Shaping a minibinder against a MarR family regulator

The target was a DNA-binding transcriptional regulator of the MarR family, from Planifilum. Its site was mostly helical and rich in charged side chains.

Target sequence: MNSRLAAIQEFESTLRVVFRSIHKDLSDLLGDQMTMAEYHVLKILHRDGSLRITDLAHDLGVSLSHVTNVTDRLEDKGWVVRRRSERDRRSVELHITEAGRKRMDQLLREKEKYFQEKLSSLPTETIHTLNDLLKRLI

The starting binder, 92 residues long, met that site mainly with its first two helices.

Starting sequence: GMTEEQREELREELREVIEKFIRQQERLLRRARRGDNLKHLISESEDYYEQAKADLRFVMSFYPADGIPILRRFMRLLRRLYRRYRRELRRQ

All structures and binding effects here were computed, and only experiments could confirm them. Each step made one mutation in the parent, the best design up to that point.

We begin with R to L at position 27, in the binder's first helix. The variant's predicted interaction kept about the strength of the parent's. Leucine still lay against target D32 but gave up arginine's salt bridge to it, suggesting that this bridge mattered little. The parent stayed.

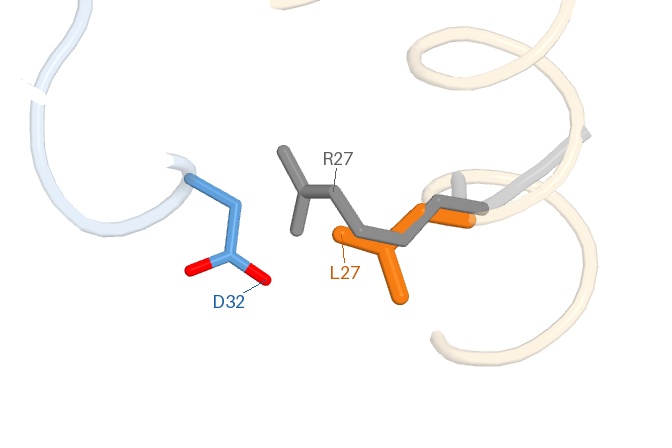
R to L at position 27 beside target D32, with the old side chain gray, the new one orange and target residues blue. These views use one predicted model apiece and draw its polar contacts as dashes; the text counts only contacts that most of the models share.

With E to D at position 44 introduced, in the second helix, predicted affinity fell sharply. Glutamate had rested against target T35 and R73, whereas the variant could not be placed reliably. Aspartate keeps the charge but is one carbon shorter, so reach probably mattered.

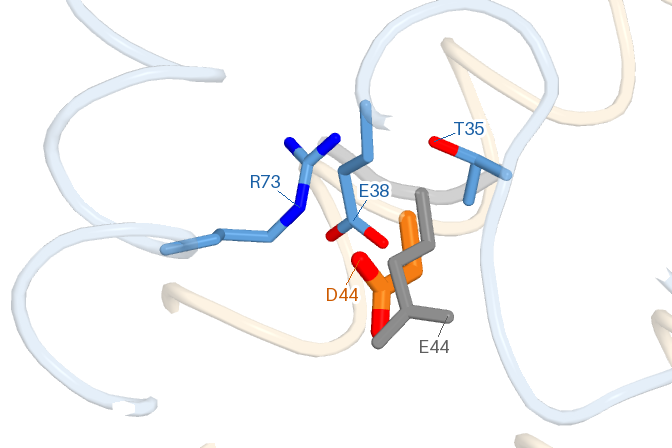
E to D at position 44, with target T35, E38 and R73.

E to R at position 44 was then set against the parent, and its predicted binding was inferior. Again the binding geometry was uncertain. Arginine has ample length, but its positive charge may have been unwelcome beside target R73.

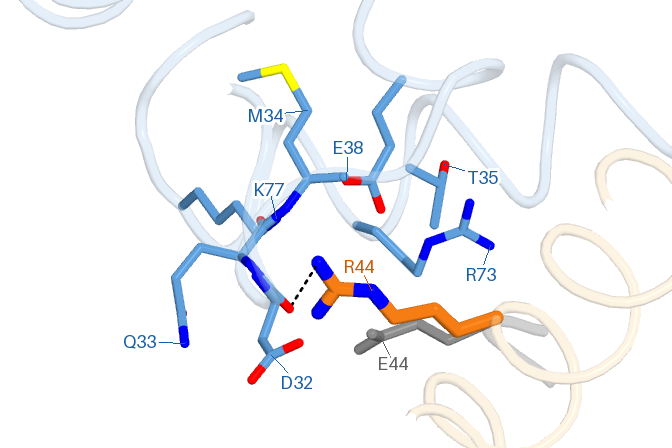
E to R at position 44, with target residues including T35, R73 and K77.

Due to Q to I at position 51, the modelled interaction was badly undermined. Glutamine, in the second helix, had leaned on target M36. Isoleucine might seem a natural partner for methionine, yet no dependable complex emerged. Perhaps its branched shape fitted poorly.

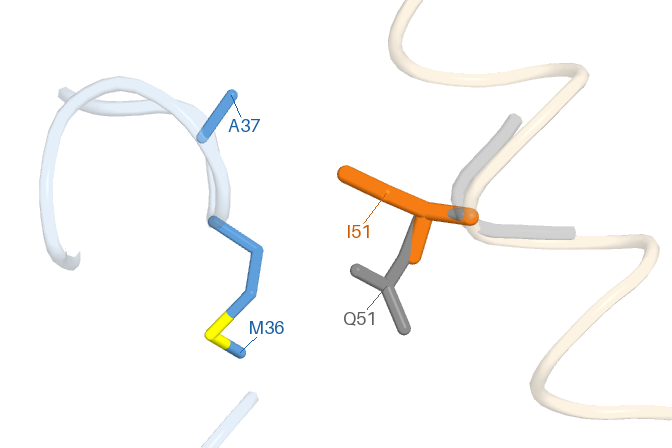
Q to I at position 51, with target M36 and A37.

The variant with Y to V at position 63, in a binder loop, lost predicted strength against the parent. Tyrosine had only grazed target R16, and the variant's placement was unclear. So light a contact does not explain the loss.

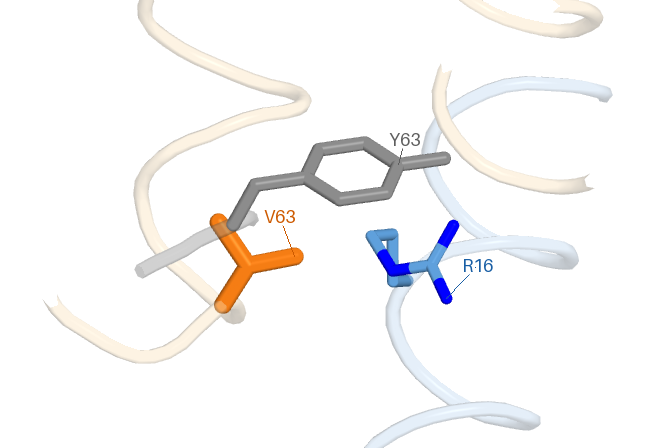
Y to V at position 63, with target R16.

With D to L at position 47, in the second helix, computed affinity dropped steeply. Aspartate had hydrogen-bonded to target T35 and H66 and formed a salt bridge with R73, despite the like charge of target E38 nearby. Leucine can make none of those bonds, which probably explains why no convincing arrangement was found.

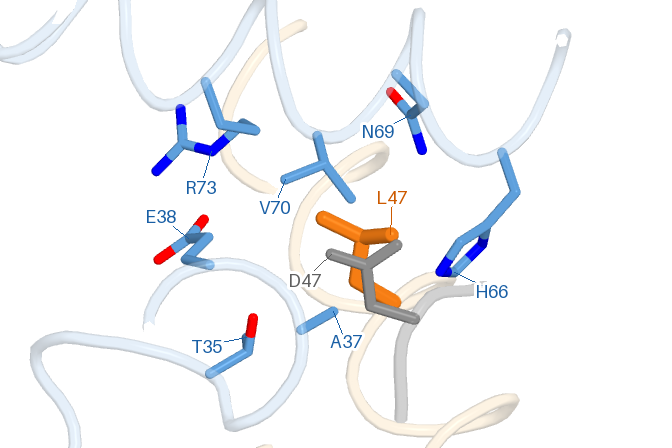
D to L at position 47, with target residues including T35, H66 and R73.

Compared with the parent, H to F at position 40 gave superior predicted binding. Histidine, in the second helix, had touched target R73 and D76 and hydrogen-bonded to the latter. Phenylalanine lost that bond but covered D72 as well. Charged side chains have nonpolar stems, and the larger ring plausibly suited them. This variant became the parent.

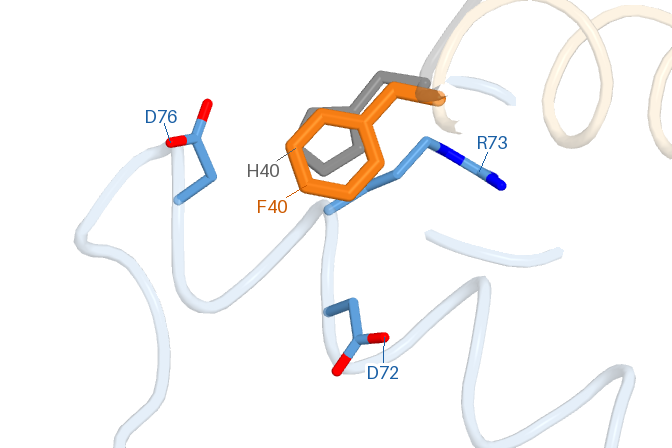
H to F at position 40, with target D72, R73 and D76.

Through F to Y at position 58, further along that helix, the predicted interaction was reinforced. Phenylalanine had sat against target H23, and tyrosine reached R20 too. Keeping the ring while adding a polar tip seemed to suit these polar neighbours, and the mutation was carried forward.

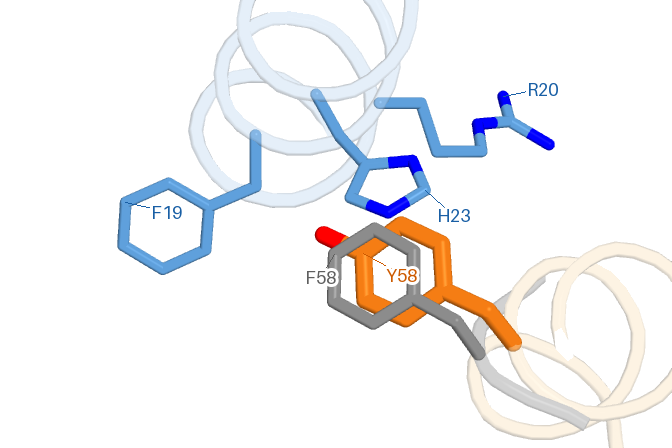
F to Y at position 58, with target F19, R20 and H23.

The interaction of the variant with E to K at position 44 was computed to be weaker than the parent's. Glutamate had been lying against target R73. Lysine instead touched target T35 and hydrogen-bonded to the backbone of D32, but came close to the positive K77. As with arginine, the charge looked unsuitable.

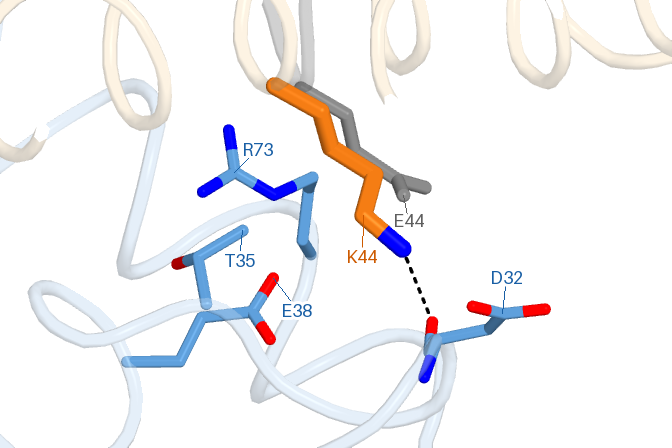
E to K at position 44, with target D32, T35, E38 and R73.

When E to D at position 44 was tried in this newer parent, predicted affinity fell heavily. Glutamate's contact with target R73 gave way to an unresolved complex, again suggesting that charge without length was insufficient.

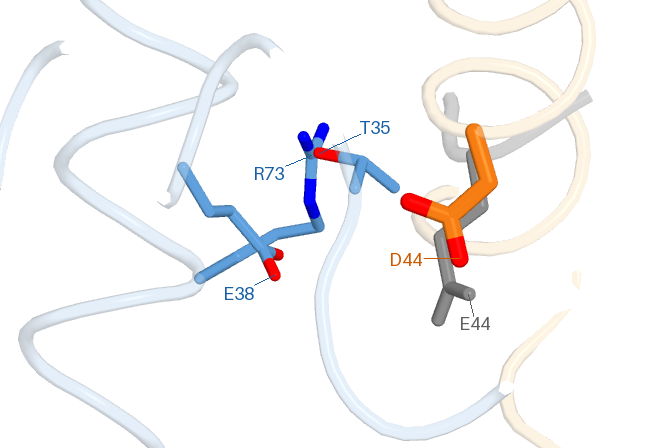
E to D at position 44, with target T35, E38 and R73.

Set against the parent, Y to N at position 58 was predicted to bind less well. Where tyrosine had covered target R20 and H23, asparagine merely brushed H23. Binder E44 picked up contact with target T35, but that apparently could not replace the ring.

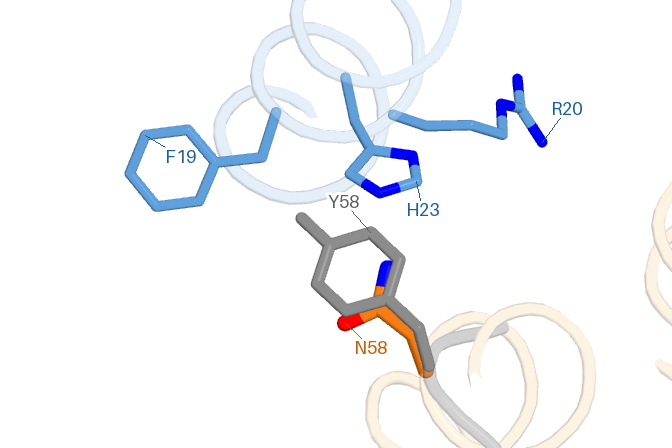
Y to N at position 58, with target F19, R20 and H23.

Due to F to R at position 40, the computed interaction was severely weakened. Phenylalanine had spanned target D72, R73 and D76, while arginine hardly met R73. Two nearby acids might have invited a positive charge, but losing the ring's broad contact seemed to count for more.

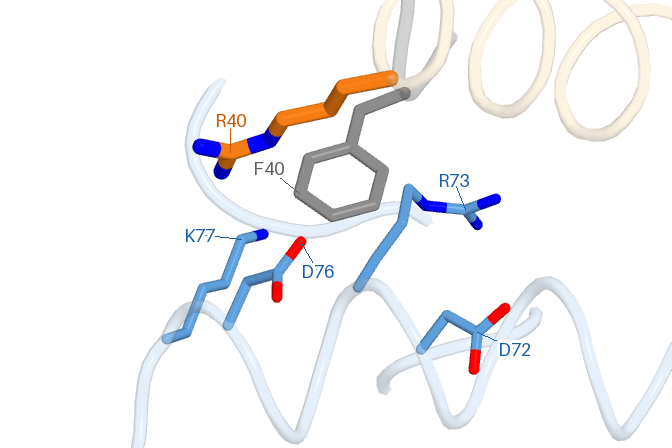
F to R at position 40, with target D72, R73, D76 and K77.

The variant with F to L at position 62, late in the second helix, gained predicted strength over the parent. Phenylalanine had contacted target R16, F19 and R20, and leucine kept the two arginines. Elsewhere, binder E16 formed a salt bridge with target K24, while binder E44 drew near the like-charged target E38. The smaller side chain may have let the binder settle differently. It became the new parent.

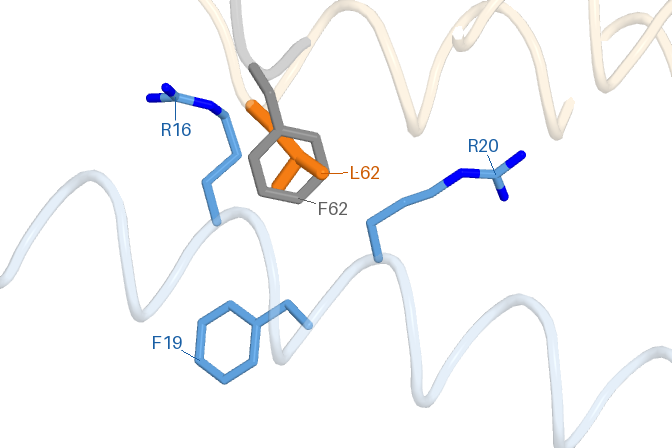
F to L at position 62, with target R16, F19 and R20.

With D to E at position 47 in place, expected affinity plunged. Aspartate had been bonding to target T35 and R73, and the variant had no trustworthy placement. Since the charge was unchanged, the extra carbon probably disrupted a closely spaced polar network.

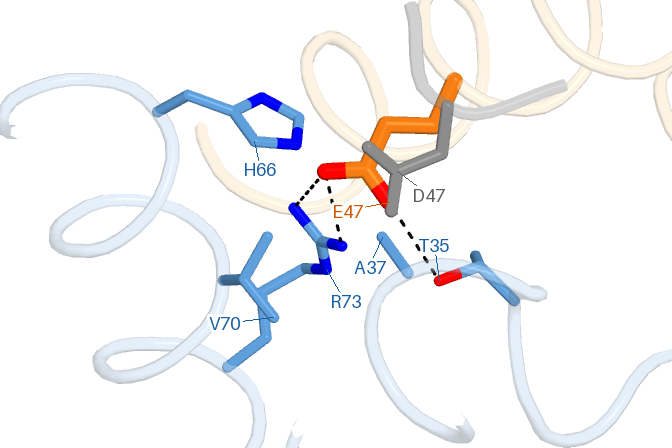
D to E at position 47, with target residues including T35, H66 and R73.

F to R at position 40, now alongside binder L62, was found inferior to the parent in predicted binding. This time arginine lay against target D72 and D76 and made a salt bridge with D76, while binder S43 gained a backbone hydrogen bond with target R73. The loss was milder than before, but these bonds apparently could not make up for the ring lying on R73.

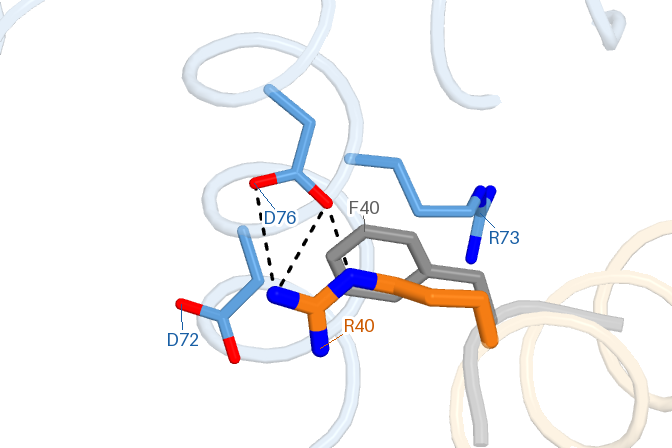
F to R at position 40, with target D72, R73 and D76.

Through S to G at position 43, in the second helix, the modelled interaction was strengthened. Serine had touched and hydrogen-bonded to target R73, whereas glycine only skimmed N69 and R73. However, binder E44 regained target T35 and cleared E38, binder D47 recovered its hydrogen bond to target H66, and binder L62 reached target F19. Removing the side chain may have let the helix seat better. This mutation was kept.

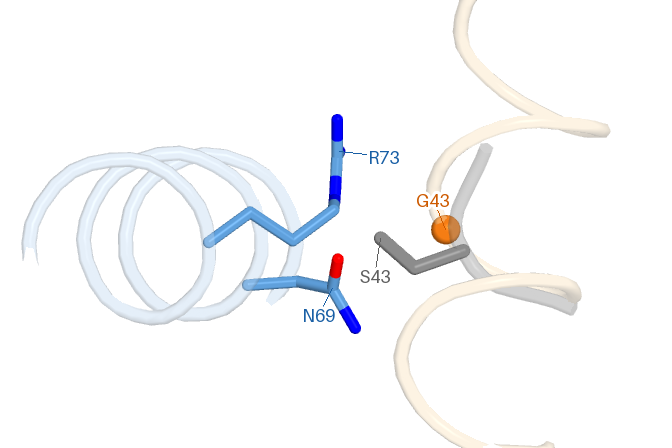
S to G at position 43, with target N69 and R73.

The best design overall thus carried F40, G43, Y58 and L62. It was predicted to bind far better than the start, with a confidently modelled interface in which binder Y58 also hydrogen-bonded to the backbone of target F19.

Final sequence: GMTEEQREELREELREVIEKFIRQQERLLRRARRGDNLKFLIGESEDYYEQAKADLRYVMSLYPADGIPILRRFMRLLRRLYRRYRRELRRQ

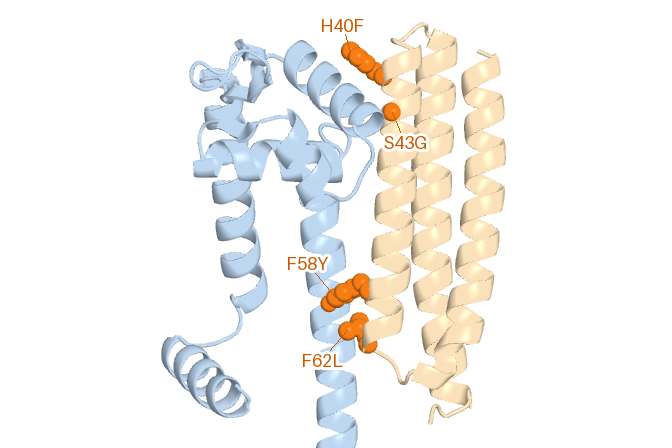
The final complex, with the target pale blue, the binder pale orange and the side chains that differ from the start as orange spheres.

So what did this target want? The predictions favored a closely fitted second helix. Around target T35, H66 and R73, that meant a short acid at binder position 47, a longer acid at 44 and glycine at 43, with phenylalanine at 40 across target D72, R73 and D76. Further along, they favored glutamine at 51 against target M36, tyrosine at 58 by target H23, and leucine at 62 and tyrosine at 63 by target R16. The first helix supplied salt bridges, though the only one tested, at 27, seemed dispensable.

The predictions argued against positive charge at binder positions 40 or 44, changing the length of either acid, leucine at 47, isoleucine at 51, and trading the rings at 58 or 63 for small side chains.